# Minibinder design against an Arcicella CHAP domain-containing protein

The target was a CHAP domain-containing protein from Arcicella, possibly a single domain of it.

Target sequence: MREETGHNDGYQIDLYRASVAKWLNAMKPKPAWCACFYYFLFYSIDVKLTIRSARAREYFSDKLGSYNPNLRIERPPEFGWPVGYKFGKNAEIRHIGSVYEWNPDPKITMCRILEGNTSSAGVTGVDRDGDGVYIKWRPKSAIYRCTPLNRLKINGK

Starting binder: NFRREARRMVRRVVRIVEKGKKKGSKRYRKLVKEKKKEFDEVLKELEDSDDEDEKEELLEQLGIIDMQLGLLLYLFGNDDDDDRRR

All structures and binding outcomes here were computed, and none was measured.

## Round 1: Asp66Tyr and Gln68Met

Introduced into the starting binder, Asp66Tyr and Gln68Met produced no net change in predicted binding. Both sat on binder helix 3. Tyr66 traded the aspartate's hydrogen bond to target Tyr100 for packing against both Phe79 and Tyr100. Met68 still touched target Ile45 but lost the glutamine's hydrogen bond to Ser44. Gains and losses may have cancelled, and neither mutation was kept.

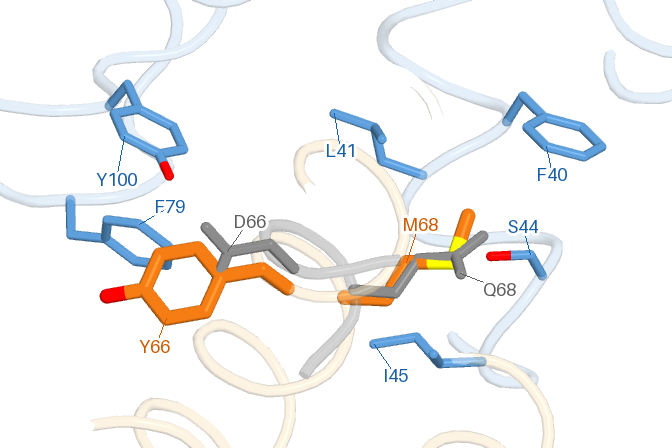
Asp66Tyr and Gln68Met near target Ser44, Ile45, Phe79 and Tyr100, with old side chains gray, new ones orange and target residues blue. Throughout, dashed lines are the polar contacts of just the one model drawn; some don't hold up in repeat predictions, and the text doesn't count them.

## Round 2: Lys35Asn and Gly70Phe

Lys35Asn with Gly70Phe seemed to diminish predicted affinity sharply. On binder helix 2, Asn35 lost the lysine's faint contact with target Ser44 and Ile45. Phe70 packed against target Phe79, which the glycine had only grazed, but the pose shifted and binder Met67 left target Leu41. The ring may have been too bulky, though either mutation could have been responsible.

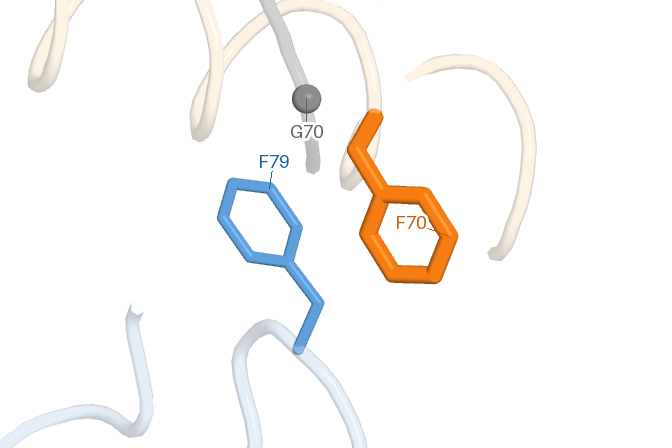
Gly70Phe beside target Phe79.

## Round 3: Glu52Ser and Glu57Arg

The Glu52Ser/Glu57Arg variant was predicted to perform on par with the current lead, still the starting binder. Position 52 on helix 3 had no lasting target contact in either form. Arg57 removed a like-charge approach to target Asp9 but also gave up the glutamate's packing against Arg2.

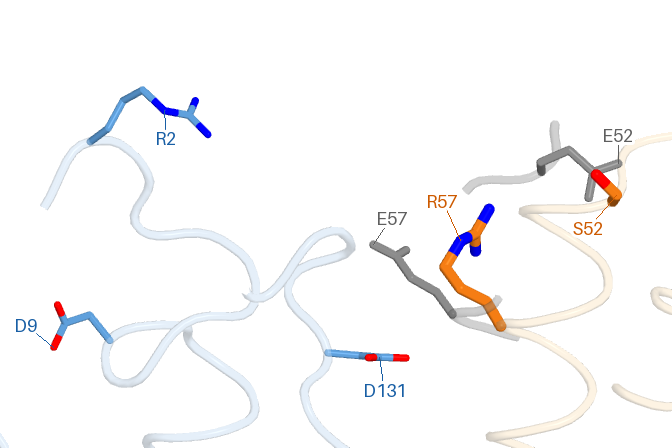
Glu57Arg and Glu52Ser, shown with target Arg2, Asp9 and Asp131.

## Round 4: Leu31Phe and Glu54Lys

From what the model said, Leu31Phe and Glu54Lys likely had no effect on binding. On helix 2, the larger Phe31 rested against target Ile45 and Asp46, which the leucine had only brushed, without evident benefit. Position 54 made no stable target contact with either charge.

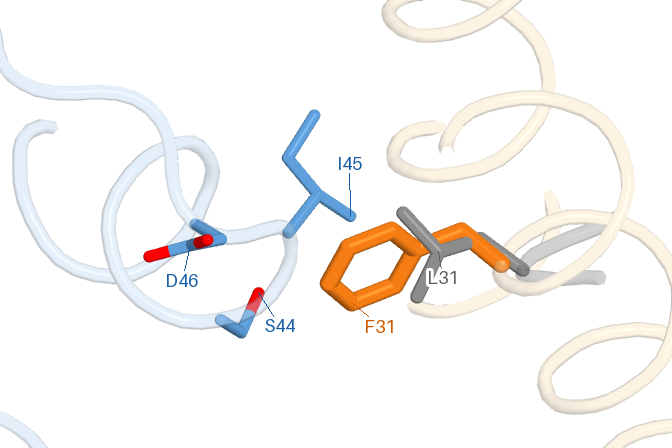
Leu31Phe beside target Ser44, Ile45 and Asp46.

## Round 5: Arg8Ser and Lys35Ile

Introduced into the current lead, Arg8Ser and Lys35Ile produced a large loss in predicted binding. Ser8 on helix 1 no longer reached the target, removing a like-charge approach to Arg112 that had looked unfavorable. Ile35 only grazed target Ile45, and binder Arg12 came away from target Tyr100. These small changes did not explain so large a loss.

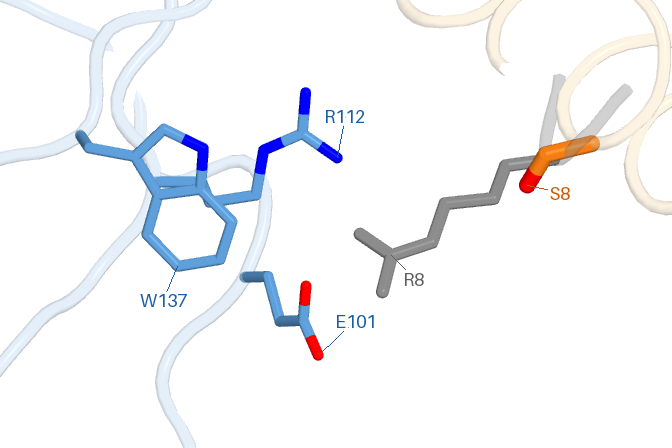
Arg8Ser near target Glu101, Arg112 and Trp137.

## Round 6: Arg12Met and Leu72Glu

Arg12Met with Leu72Glu seemed to diminish predicted affinity. Met12 on helix 1 preserved the arginine's packing against target Phe79 and Tyr100, and Glu72, like the leucine, lay against target Ile45. A carboxylate on that hydrophobic side chain was plausibly costly, although losing the arginine's charge could also have mattered.

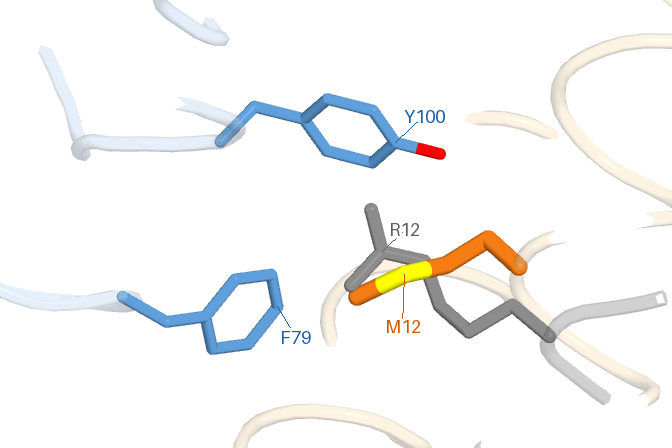
Arg12Met against target Phe79 and Tyr100.

## Round 7: Glu56Asp and Glu57His

The Glu56Asp/Glu57His variant performed about as well as the current lead in the prediction, despite a shifted pose. The shorter Asp56 lost a marginal contact with target Tyr134, while His57 left target Arg2 and only brushed Asp9. As in round 3, this stretch of helix 3 appeared tolerant.

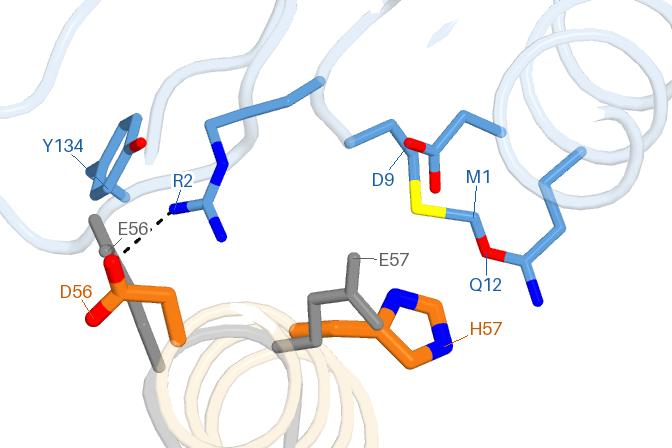
Glu56Asp and Glu57His, shown with target Arg2, Asp9 and Tyr134.

## Round 8: Glu60Tyr and Leu71Gly

According to the model, Glu60Tyr and Leu71Gly likely diminished binding severely. Position 60 moved from target Val133 and Tyr134 to Tyr134 and Ile135 as the pose shifted. Leu71 had packed against target Leu41, Phe42 and Phe79, whereas glycine hardly reached Phe42. Emptying this hydrophobic site, with a residue that also destabilizes helices, was the likelier cause.

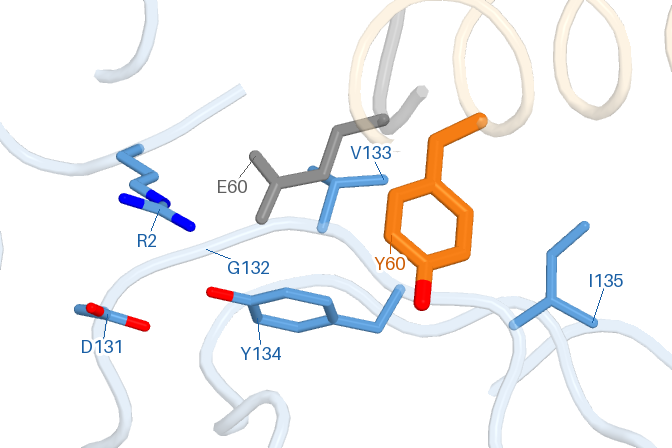
Glu60Tyr near target Val133, Tyr134 and Ile135.

## Round 9: Glu60Ile and Asn78Gln

Introduced into the current lead, Glu60Ile and Asn78Gln produced a gain in predicted binding. Ile60 met the same target strand residues as the glutamate, Val133 and Tyr134, probably suiting them better by being nonpolar. Position 78 had no steady contact before or after. Binder Arg8 gained a salt bridge to target Glu101, while binder Ile64 and Met67 reached target Leu114 and Gly80, respectively. This variant became the current lead.

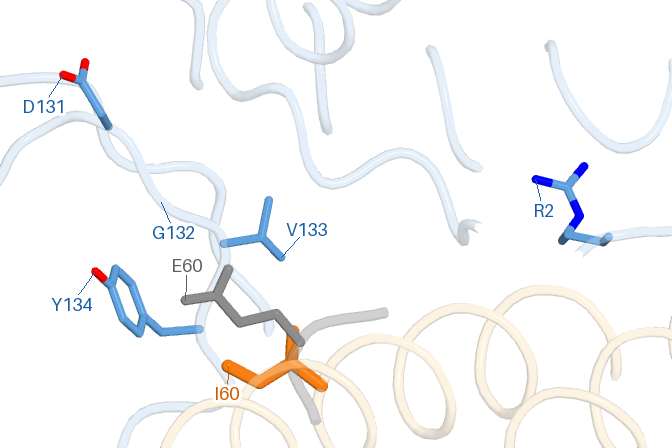
Glu60Ile against target Val133 and Tyr134.

## Round 10: Glu5Gly and Tyr74Glu

Glu5Gly with Tyr74Glu seemed to weaken predicted affinity. Gly5 on helix 1 gave up the salt bridge to target Arg112, and binder Arg8 lost its own to Glu101. On helix 3, Glu74 replaced the tyrosine's packing against target Leu149 with a like-charge approach to Glu78. Either mutation could account for the decline, and both were dropped.

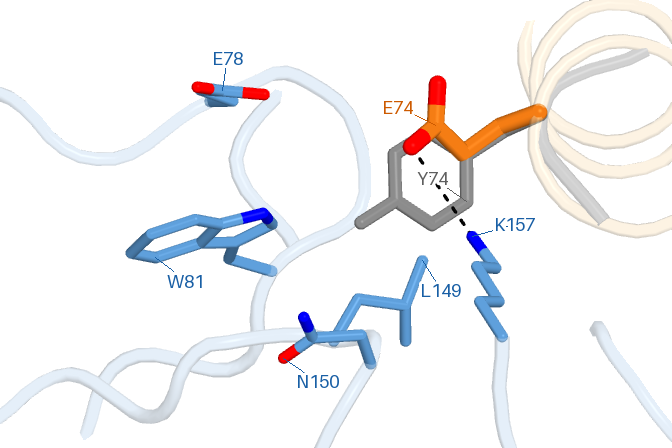
Tyr74Glu near target Glu78, Trp81 and Leu149.

## Round 11: Arg8Gln and Lys35Ser

The Arg8Gln/Lys35Ser variant was predicted to perform far worse than the current lead. Neutral Gln8 lost the salt bridge to target Glu101, along with the approach to Arg112, and Ser35 lost the light touch on Ser44 and Ile45. Rounds 2 and 5 had also replaced Lys35 and fared badly, hinting at a role its contacts did not reveal, but it was never mutated alone.

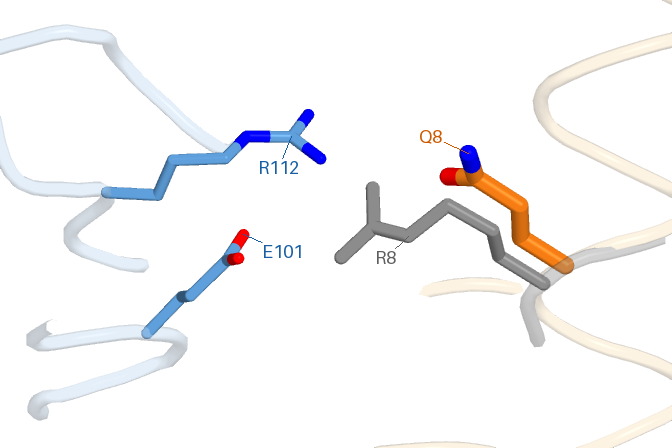
Arg8Gln near target Glu101 and Arg112.

## Round 12: Ile60Glu and Leu71Ile

From what the model said, Ile60Glu and Leu71Ile likely diminished binding. The restored Glu60 hydrogen-bonded to the backbone of target Ile135 instead of packing on Val133 and Tyr134. Ile71 kept target Phe42 but exchanged Leu41 for Leu149, and binder Met67 also lost Leu41. The result fitted a preference for isoleucine at 60, though β-branching at 71 may have contributed.

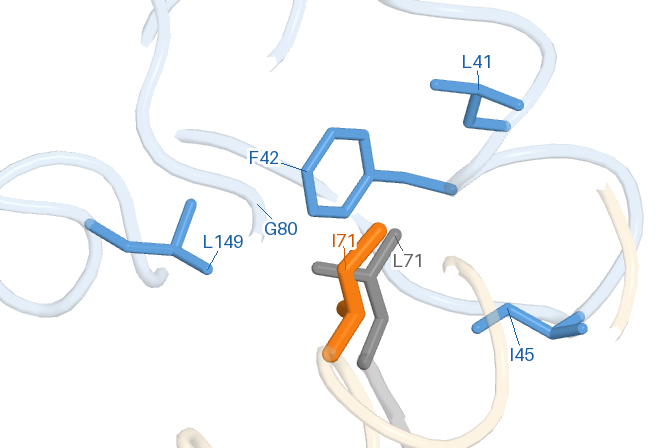
Leu71Ile among target Leu41, Phe42 and Leu149.

## Round 13: Asp66Tyr and Asp79Glu

Added to the current lead, Asp66Tyr and Asp79Glu produced a gain in predicted binding. Tyr66 again traded a hydrogen bond for packing against target Phe79 and Tyr100, while binder Arg12 left Phe79. Binder position 79 made no lasting contact either way, and binder Arg27 gained a hydrogen bond to the backbone of target Asp46. Aromatic packing was the likelier source, perhaps masked in round 1 by Gln68Met or the different background. Both mutations joined the current lead.

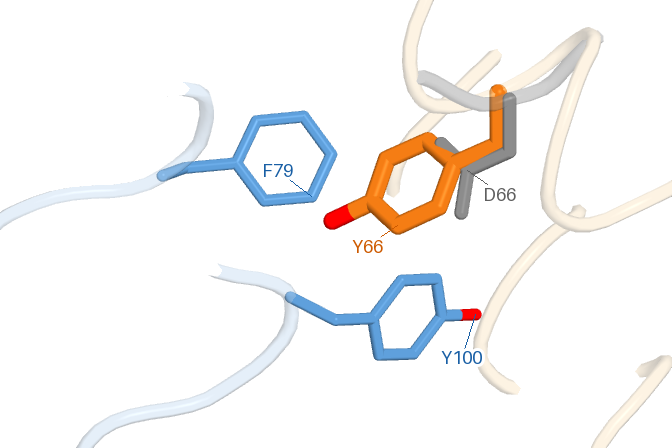
Asp66Tyr against target Phe79 and Tyr100.

## Round 14: Leu31Ile and Gly77Leu

Leu31Ile with Gly77Leu seemed to lower predicted affinity. Ile31 packed against target Ile45 more firmly than the leucine had, and position 77 stayed without steady contact. Binder Met67 and Leu71 both lost target Leu41, so the mutations may have disturbed the seating of helix 3 indirectly. Neither was kept.

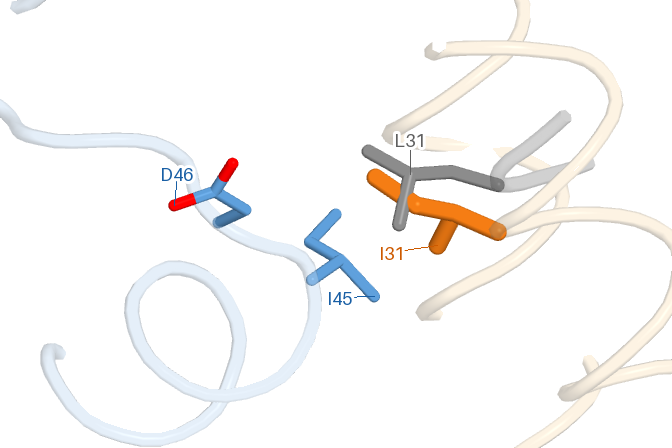
Leu31Ile beside target Ile45 and Asp46.

## Round 15: Met67Trp and Tyr74Trp

The Met67Trp/Tyr74Trp variant performed far worse than the current lead in the prediction. Trp67 retained the methionine's target partners and added Phe42 and a hydrogen bond to Ser98. However, binder Tyr66 lost target Phe79 and binder Leu71 lost Leu41, suggesting crowding. Trp74 still packed on target Leu149 and Asn150 but lacked the tyrosine's hydrogen bond to the Asn150 backbone.

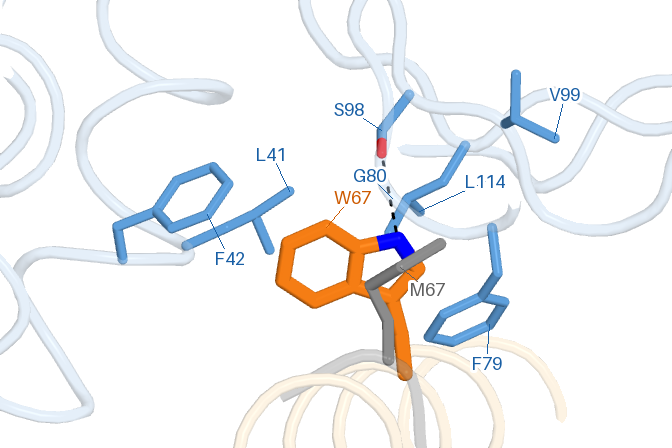
Met67Trp among target Leu41, Phe42, Phe79, Ser98 and Leu114.

## Final design and target preferences

The best design came from round 13 and carried Glu60Ile, Asp66Tyr, Asn78Gln and Asp79Glu. It was predicted to bind far better than the starting binder, with a confidently modelled interface.

Final binder: NFRREARRMVRRVVRIVEKGKKKGSKRYRKLVKEKKKEFDEVLKELEDSDDEDEKEELLIQLGIIYMQLGLLLYLFGQEDDDDRRR

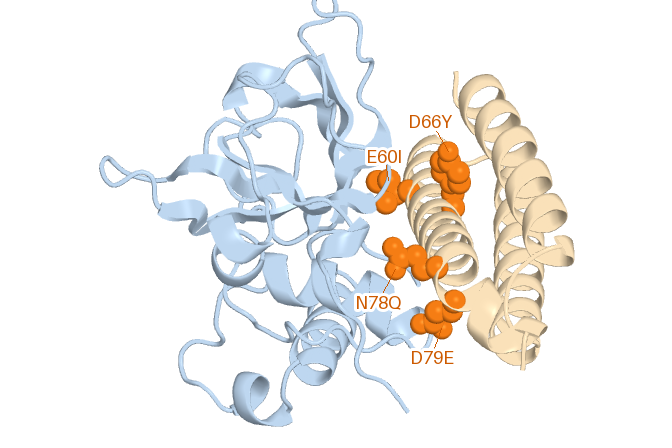
The final complex, with the target pale blue, the binder pale orange and side chains that differ from the start as orange spheres.

The predictions favored a largely hydrophobic face on binder helix 3. Ile60 covered target Val133 and Tyr134, Ile64 met Phe37 and Leu114, and aromatic Tyr66 lay against Phe79 and Tyr100. Flexible Met67 fitted among target residues including Leu41, Phe79 and Leu114, while leucines at binder positions 71, 72 and 75 covered the patch around target Phe42, Ile45 and Val47.

Polar contacts bordered this face. Binder Gln68 and Tyr74 hydrogen-bonded to target Ser44 and the Asn150 backbone, and binder Glu5, Arg12 and Arg27 formed salt bridges with target Arg112, Glu101 and Asp46, respectively.

Because mutations came in pairs, individual blame remained uncertain. The predictions nonetheless favored keeping binder Arg8, Lys35 and Leu71, and avoiding large rings at 67 and 70 and acidic side chains at 60, 72 and 74.